# Mutating a nanobody against the recombination enhancement RecA-dependent nuclease

Target, recombination enhancement RecA-dependent nuclease: MRKDEKEHIEKVVSLGCIVCSGWGIQDSPAEAHHIGNGTMGKKASNFEVIPLCPAHHRLGGYGVAVHAGRKAFESAYGTERELLEIVLEKINE

Starting nanobody, numbered sequentially along the chain: QLQLVESGGGLVQAGGSMRLSCAASRNIYSMVVGWHRQAPGKQRELVAKIFVRGTAYADSVKGRFTISRDNTKNTVYLQMNSLKVEDTAVYYCAARPIGESDYYWGQGTQVTVSS

Computed backbone of the complex, before any changes:
């Protein structure tokens, strides 16, 4: 991973979980979630990441974790692209 | 600096409808925006909030109130239907930018529901 990509991911993760921040809990520790592009064999961009806590990333059930069902997650909280737009706007302030 | 200005309040008969507006001085797309209300002698309570596409409501207003927003006008709305006398309160718009812990508040608009 290039230095600029690592620095970008660190900035994103430092925001805390974007879903928690919107819906109840400030400063919830986050992991980087690479948004999907659907292309097999193509690397996900390290600049297209959103910060999600373990529950909203992987461990929550259907309708909570993006990995448990992307469409349900997006219906509840916003599309991956909408959330990415907010993240990028915030870190480029 | 974020300024919020509520409008649309007034007097309405029970069973009626009213729409409140909250105009923001800048883009609010990346913010949690909500409506709170305070009746005389009571604590201020959350009524509804919106972030991106998601909404949440107090149990007392579910099915009767709808929060929505228009990002091109930097405005959030509260559509209030089937109003009850107990909905009488000053309604406040509040917004919190993502990454910040403090809310910005409007000055409030009075809603009075008469029987």
């Amino acid at each position: 991973m290039r230095k600029d990509e690592k620095e970008h991911i660190e900035k994103v993760v430092s925001l805390g979980c974007i879903v928690c921040s919107g819906w109840g809990i400030q400063d919830s520790p986050a992991e980087a979630h690479h948004i999907g592009n659907g292309t097999m064999g193509k690397k996900a961009s390290n600049f297209e990441v959103i910060p999600l806590c373990p529950a909203h990333h992987r461990l929550g059930g259907y309708g909570v974790a993006v990995h448990a069902g992307r469409k349900a997650f997006e219906s509840a909280y916003g599309t991956e692209r909408e959330l990415l737009e907010i993240v990028l706007e915030k870190i480029n302030e | 600096q974020l300024q919020l200005v509520e409008s649309g309040g007034g007097l309405v008969q029970a069973g009626g409808s009213m729409r409140l507006s909250c105009a923001a001085s800048r883009n609010i797309y990346s913010m949690v925006v909500g409506w709170h209300r305070q009746a005389p002698g009571k604590q201020r309570e959350l009524v509804a909030k919106i972030f991106v596409r998601g909404t949440a409501y107090a149990d007392s207003v579910k099915g009767r109130f709808t929060i929505s927003r228009d990002n091109t006008k930097n405005t959030v709305y509260l559509q209030m239907n089937s109003l009850k006398v107990e909905d009488t309160a000053v309604y406040y718009c509040a917004a919190r930018p993502i990454g910040e812990s403090d809310y910005y508040w409007g000055q409030g608009t009075q809603v009075t529901v008469s029987s």

All structures and binding effects described here are computed predictions, and none has been measured.

1. R53K/P97K. Binder Arg53 in CDR2 lies against target Gly78 and forms a salt bridge with Glu82, while Pro97 in CDR3 has no steady contact. The variant is predicted to bind better and becomes the current lead. Lys53 rests on target Tyr77 and Gly78, and Lys97 pairs with Glu93. Binder Tyr29 and Ser30 gain hydrogen bonds to target Glu82 and Glu89, so engaging more acidic residues may outweigh the lost bridge.

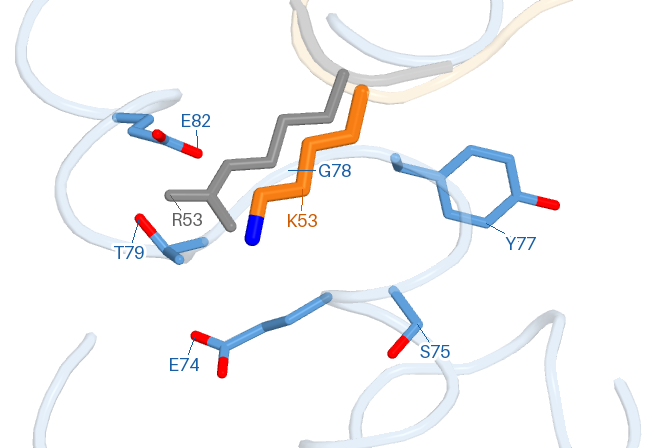
R53K, with the old side chain gray, the new one orange, and target residues including Tyr77, Gly78 and Glu82 blue. Only one of the repeated predictions is pictured each time, with dashes for its possible hydrogen bonds; some don't hold up in repeat predictions, and the text doesn't count them.

2. F51Y/K53H/A56I. Binder Phe51 touches target Ile18, Gly22, Trp23 and Ile86, Lys53 touches Tyr77 and Gly78, and Ala56 touches Trp23. The result is a large predicted loss. No reliable pose emerges, so contacts cannot identify the cause.

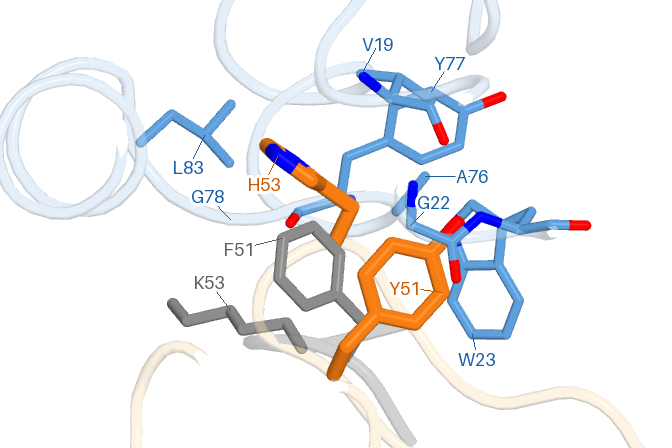
K53H and F51Y overlaid on the earlier pose, near target Trp23, Tyr77 and Gly78.

3. Y29H/G54I. Tyr29 in CDR1 hydrogen-bonds to target Glu82, and Gly54 in CDR2 shares a backbone hydrogen bond with target Ala76. This pair is predicted to bind worse. Both bonds disappear: His29 only grazes target Ile86 and Glu89, though Ile54 reaches Val19, Trp23 and Tyr77. Histidine may be too short for Glu82, or β-branched isoleucine may strain the loop.

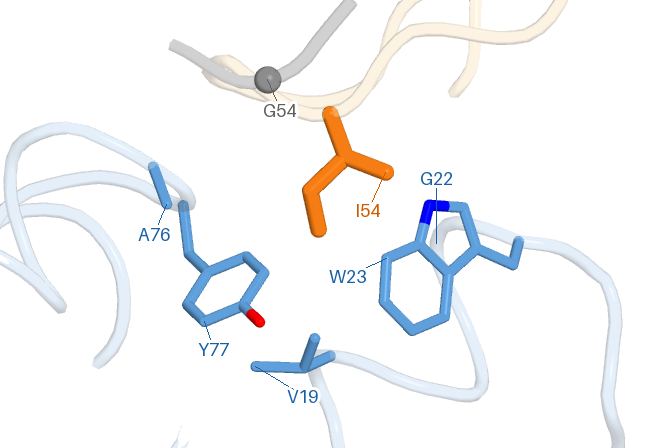
G54I beside target Val19, Trp23, Ala76 and Tyr77.

4. K53L/I98H/E100Y. Lys53 sits on target Tyr77 and Gly78. In CDR3, Ile98 touches target Ser21 and bonds through its backbone to Lys90, which also pairs with binder Glu100. The mutations are predicted to diminish binding sharply. The model cannot place this variant confidently, and removing two interface charges is only one possible cause.

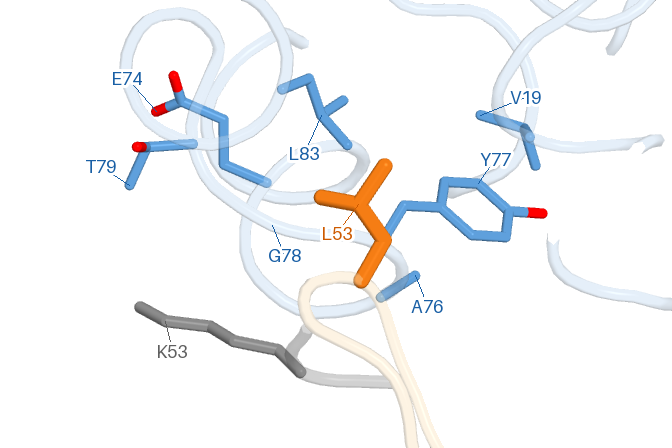
K53L overlaid on the earlier pose, near target Tyr77 and Gly78.

5. I50L/K53N. Binder Ile50 only brushes target Trp23, while Lys53 contacts Tyr77 and Gly78. The variant is predicted to bind far worse, with no dependable pose. Losing the long, positive lysine is a plausible cause, though Leu50 could also disturb the support for CDR2.

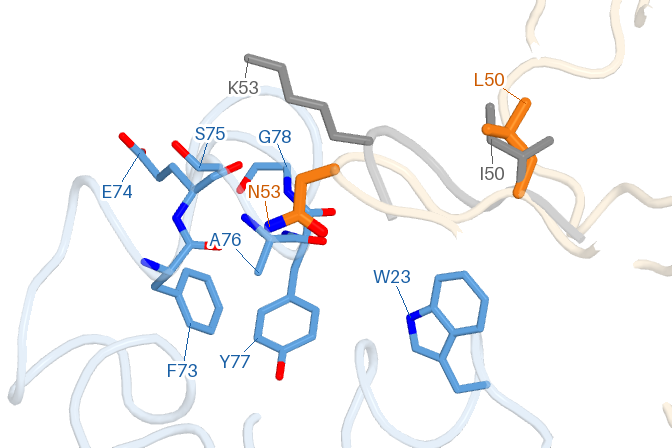
K53N and I50L overlaid on the earlier pose, near target Trp23 and Tyr77.

6. K53R/R96K/K97P. These restore the starting residues at 53 and 97 and replace Arg96, which hydrogen-bonds to the backbone of target Ser21. Lys53 touches target Tyr77 and Gly78, and Lys97 pairs with Glu93. The outcome is a predicted loss. Arg53 regains target Glu82, but the Glu93 bridge goes and Lys96 hardly reaches Ser21 or Gln26. Binder Tyr29, Gly54 and Gly99 also lose hydrogen bonds, probably more than one salt bridge can repay.

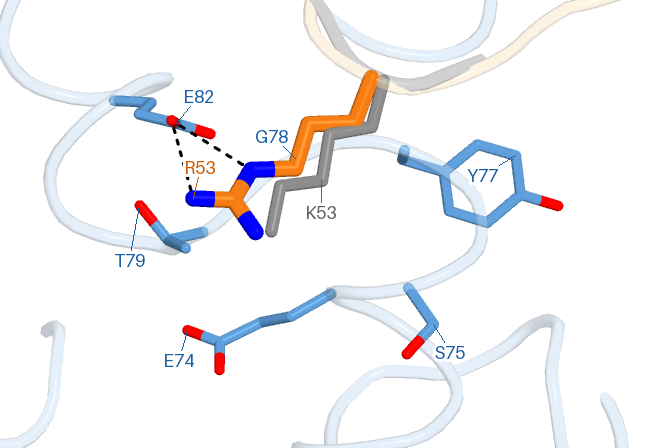
K53R beside target Tyr77, Gly78 and Glu82.

7. I50V/V52Y. Binder Ile50 grazes target Trp23, and Val52 nestles against Tyr77, Gly78 and Glu82. The pair is predicted to be severely damaging. Tyrosine may be too bulky here, but without a trustworthy pose or a separate test of Val50, that remains a guess.

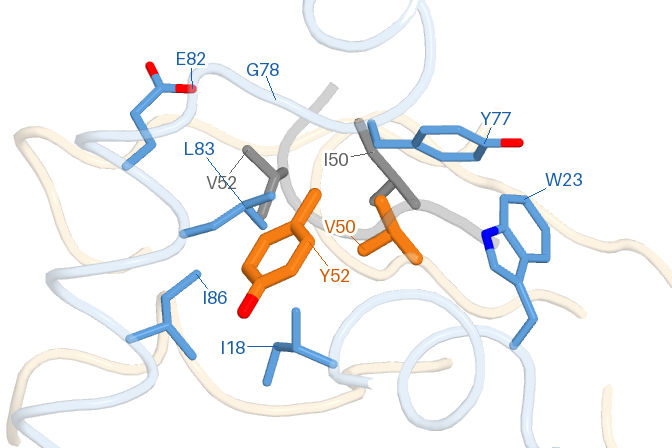
V52Y and I50V with target Trp23, Tyr77, Gly78 and Glu82.

8. K53F/G99I. Lys53 lies on target Tyr77 and Gly78, and the backbone of Gly99 in CDR3 hydrogen-bonds to target Ser21. A large predicted loss follows, and the binder's placement is uncertain. Every variant lacking lysine or arginine at 53 has fared this way, suggesting that a long cation matters, although each carries other mutations.

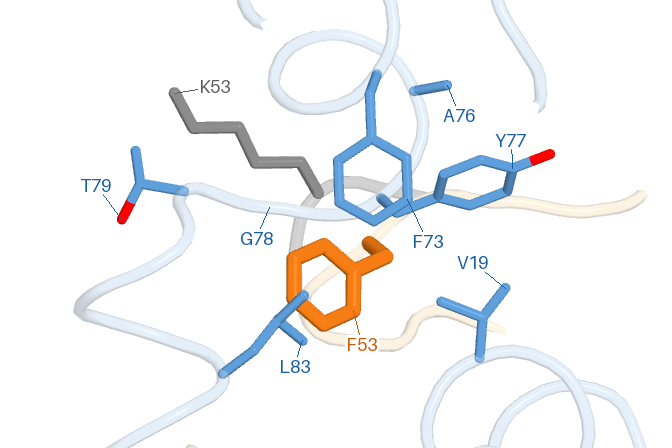
K53F overlaid on the earlier pose, near target Tyr77 and Gly78.

9. S30F/F51M. Binder Ser30 touches target Ile86 and hydrogen-bonds to Glu89, while Phe51 sits among Ile18, Gly22, Trp23 and Ile86. This variant is predicted to bind much worse. There is no reliable complex to inspect, but flexible methionine may replace the flat ring poorly, or Phe30 may crowd the target helix.

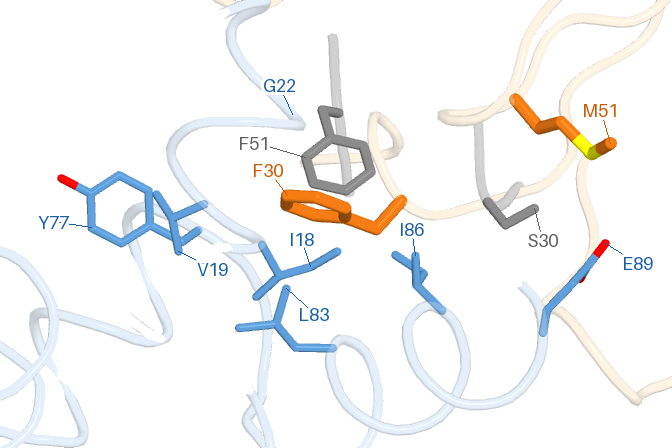
S30F and F51M with target Ile18, Gly22, Ile86 and Glu89.

10. V32A/T55I. Val32 in CDR1 contacts target Gly22, and Thr55 in CDR2 skims target Trp23. The pair is predicted to boost binding greatly and joins the current lead. Both new residues keep those same contacts, while Lys53 gains a salt bridge to target Glu82 and Ile98 loses its backbone bond to Lys90. The loops may settle differently, but the contacts do not explain so large a gain.

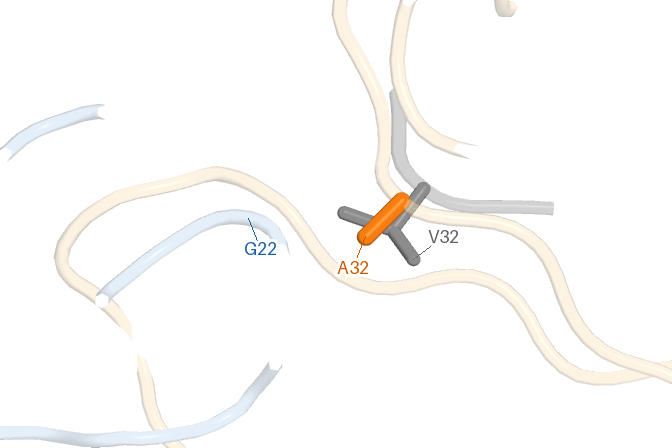
V32A next to target Gly22.

11. F51Y/G99M. Binder Phe51 now touches target Ile18, Gly22 and Ile86, and Gly99 makes its backbone bond to Ser21. Together the mutations are predicted to diminish binding. Tyr51 hydrogen-bonds to the backbone of target Ile18 and Met99 meets Leu15, Ser21 and Lys90, but binder Ala32, Lys49 and Lys53 each lose an interaction. Accommodating the hydroxyl may shift CDR2, although neither mutation is tested alone.

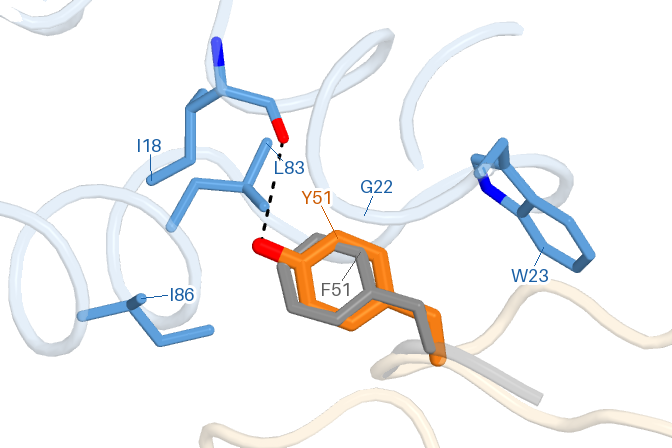
F51Y among target Ile18, Gly22, Trp23 and Ile86.

12. R96L/I98E. Binder Arg96 bonds to the backbone of target Ser21, and Ile98 lies against Ile18, Ile86 and Lys90. The predicted loss is large, with no convincing pose. Leucine's side chain cannot donate that hydrogen bond, and glutamate would bring charge to a largely nonpolar patch, so either could be responsible.

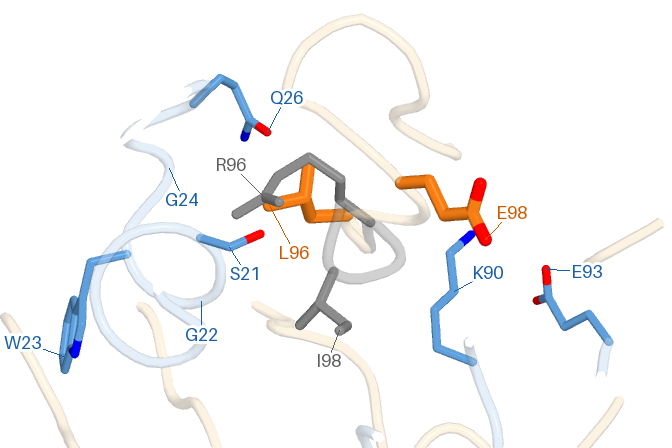
I98E and R96L overlaid on the earlier pose, near target Ser21, Gln26 and Lys90.

13. V52L/G54M/G99F. Binder Val52 touches target Tyr77, Gly78 and Glu82, while Gly54 and Gly99 make backbone bonds to Ala76 and Ser21. The trio is predicted to be advantageous and is carried forward. Leu52 trades target Tyr77 for Leu83 and Ile86, and Met54 covers Val19, Gly22, Trp23 and Tyr77. Phe99 keeps the backbone bond and spreads over target Leu15, Ile18, Ser21, Pro51, Val87 and Lys90. The added hydrophobic burial probably outweighs losses that include the Ala76 bond and Lys53's salt bridge.

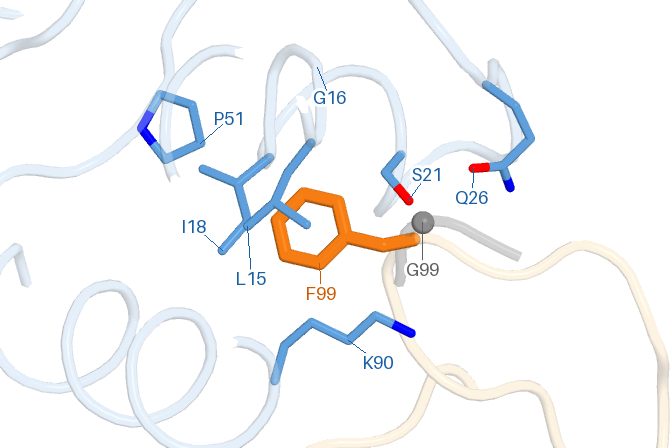
G99F among target Leu15, Ile18, Ser21, Pro51 and Lys90.

14. M54V/I98M. Binder Met54 spans target Val19, Gly22, Trp23 and Tyr77, and Ile98 touches Ile18, Ser21 and Ile86. The variant is predicted to bind far worse than the current lead. Val54 keeps only target Trp23 and Tyr77, Met98 meets Gly22 and Ile86, and Lys53 loses its packing and backbone bond with Tyr77. As in round 3, β-branching at 54 may distort the loop, though Met98 could contribute.

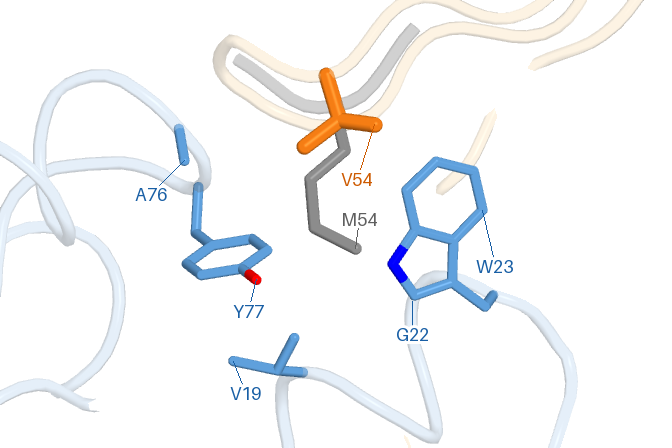
M54V beside target Val19, Gly22, Trp23 and Tyr77.

15. M31Y/I98A. Met31 in CDR1 makes no lasting contact, while Ile98 rests on target Ile18, Ser21 and Ile86. The pair is predicted to be tolerated, with little change, and the current lead stays. Tyr31 remains unengaged, Ala98 makes only faint contact, and binder Tyr29 picks up target Glu85 and Ile86. Isoleucine's bulk at 98 therefore seems dispensable, or its loss is offset.

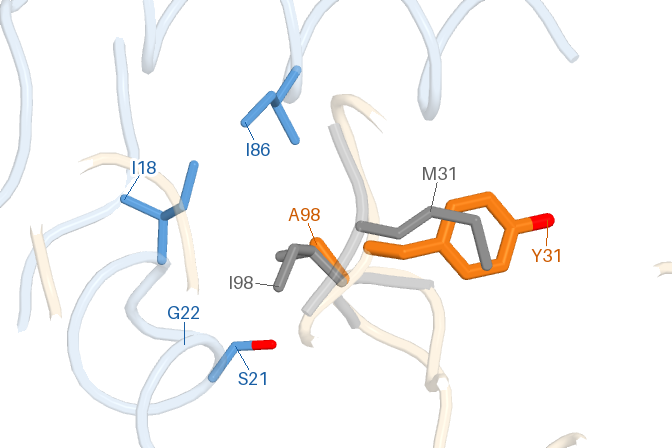
I98A and M31Y with target Ile18, Ser21 and Ile86.

16. S30L/K49F. Binder Ser30 touches target Ile86 and bonds to Glu89, while Lys49 lies on target Trp23 and bonds to its backbone. Predicted binding is about the same, so neither mutation is kept. Leu30 contacts target Glu85 and Ile86, and Phe49 stays on Trp23. Nonpolar contact and a new bond from Arg96 to the backbone of target Gly22 may balance the lost hydrogen bonds.

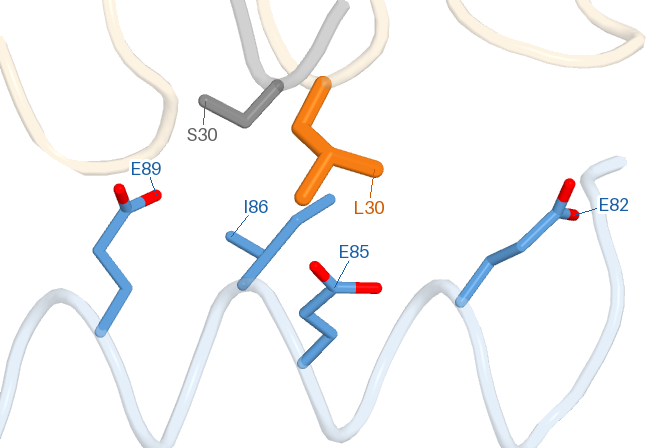
S30L beside target Glu85, Ile86 and Glu89.

The best design overall comes from round 13 and carries V32A/V52L/R53K/G54M/T55I/P97K/G99F. It is predicted to bind far better than the start, with a confidently modelled interface.

Final sequence: QLQLVESGGGLVQAGGSMRLSCAASRNIYSMAVGWHRQAPGKQRELVAKIFLKMIAYADSVKGRFTISRDNTKNTVYLQMNSLKVEDTAVYYCAARKIFESDYYWGQGTQVTVSS

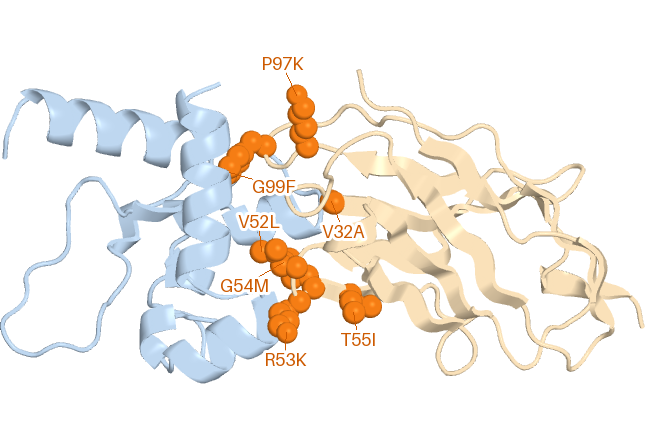
The final complex, with the target pale blue, the binder pale orange and side chains that differ from the start as orange spheres.

For this target, the predictions favor hydrophobic coverage of the helical surfaces around Ile18, Trp23, Tyr77 and Ile86. On the binder, that means phenylalanine at 51, a medium aliphatic residue at 52, unbranched methionine at 54 and an aromatic ring at 99. They also favor Lys53 against target Tyr77, Arg96 donating to the Ser21 backbone, and Glu100 beside Lys90. Binder Ala32 and Ile55 help as a pair for unclear reasons, while positions 30, 31 and 49 have some latitude and 98 accepts alanine.

The predictions disfavor variants with uncharged residues at binder position 53, β-branched residues at 54, tyrosine at 51 or 52, methionine at 51, replacements for Arg96, or histidine, glutamate or methionine at 98. Because every round combines mutations, these preferences are inferences from combinations.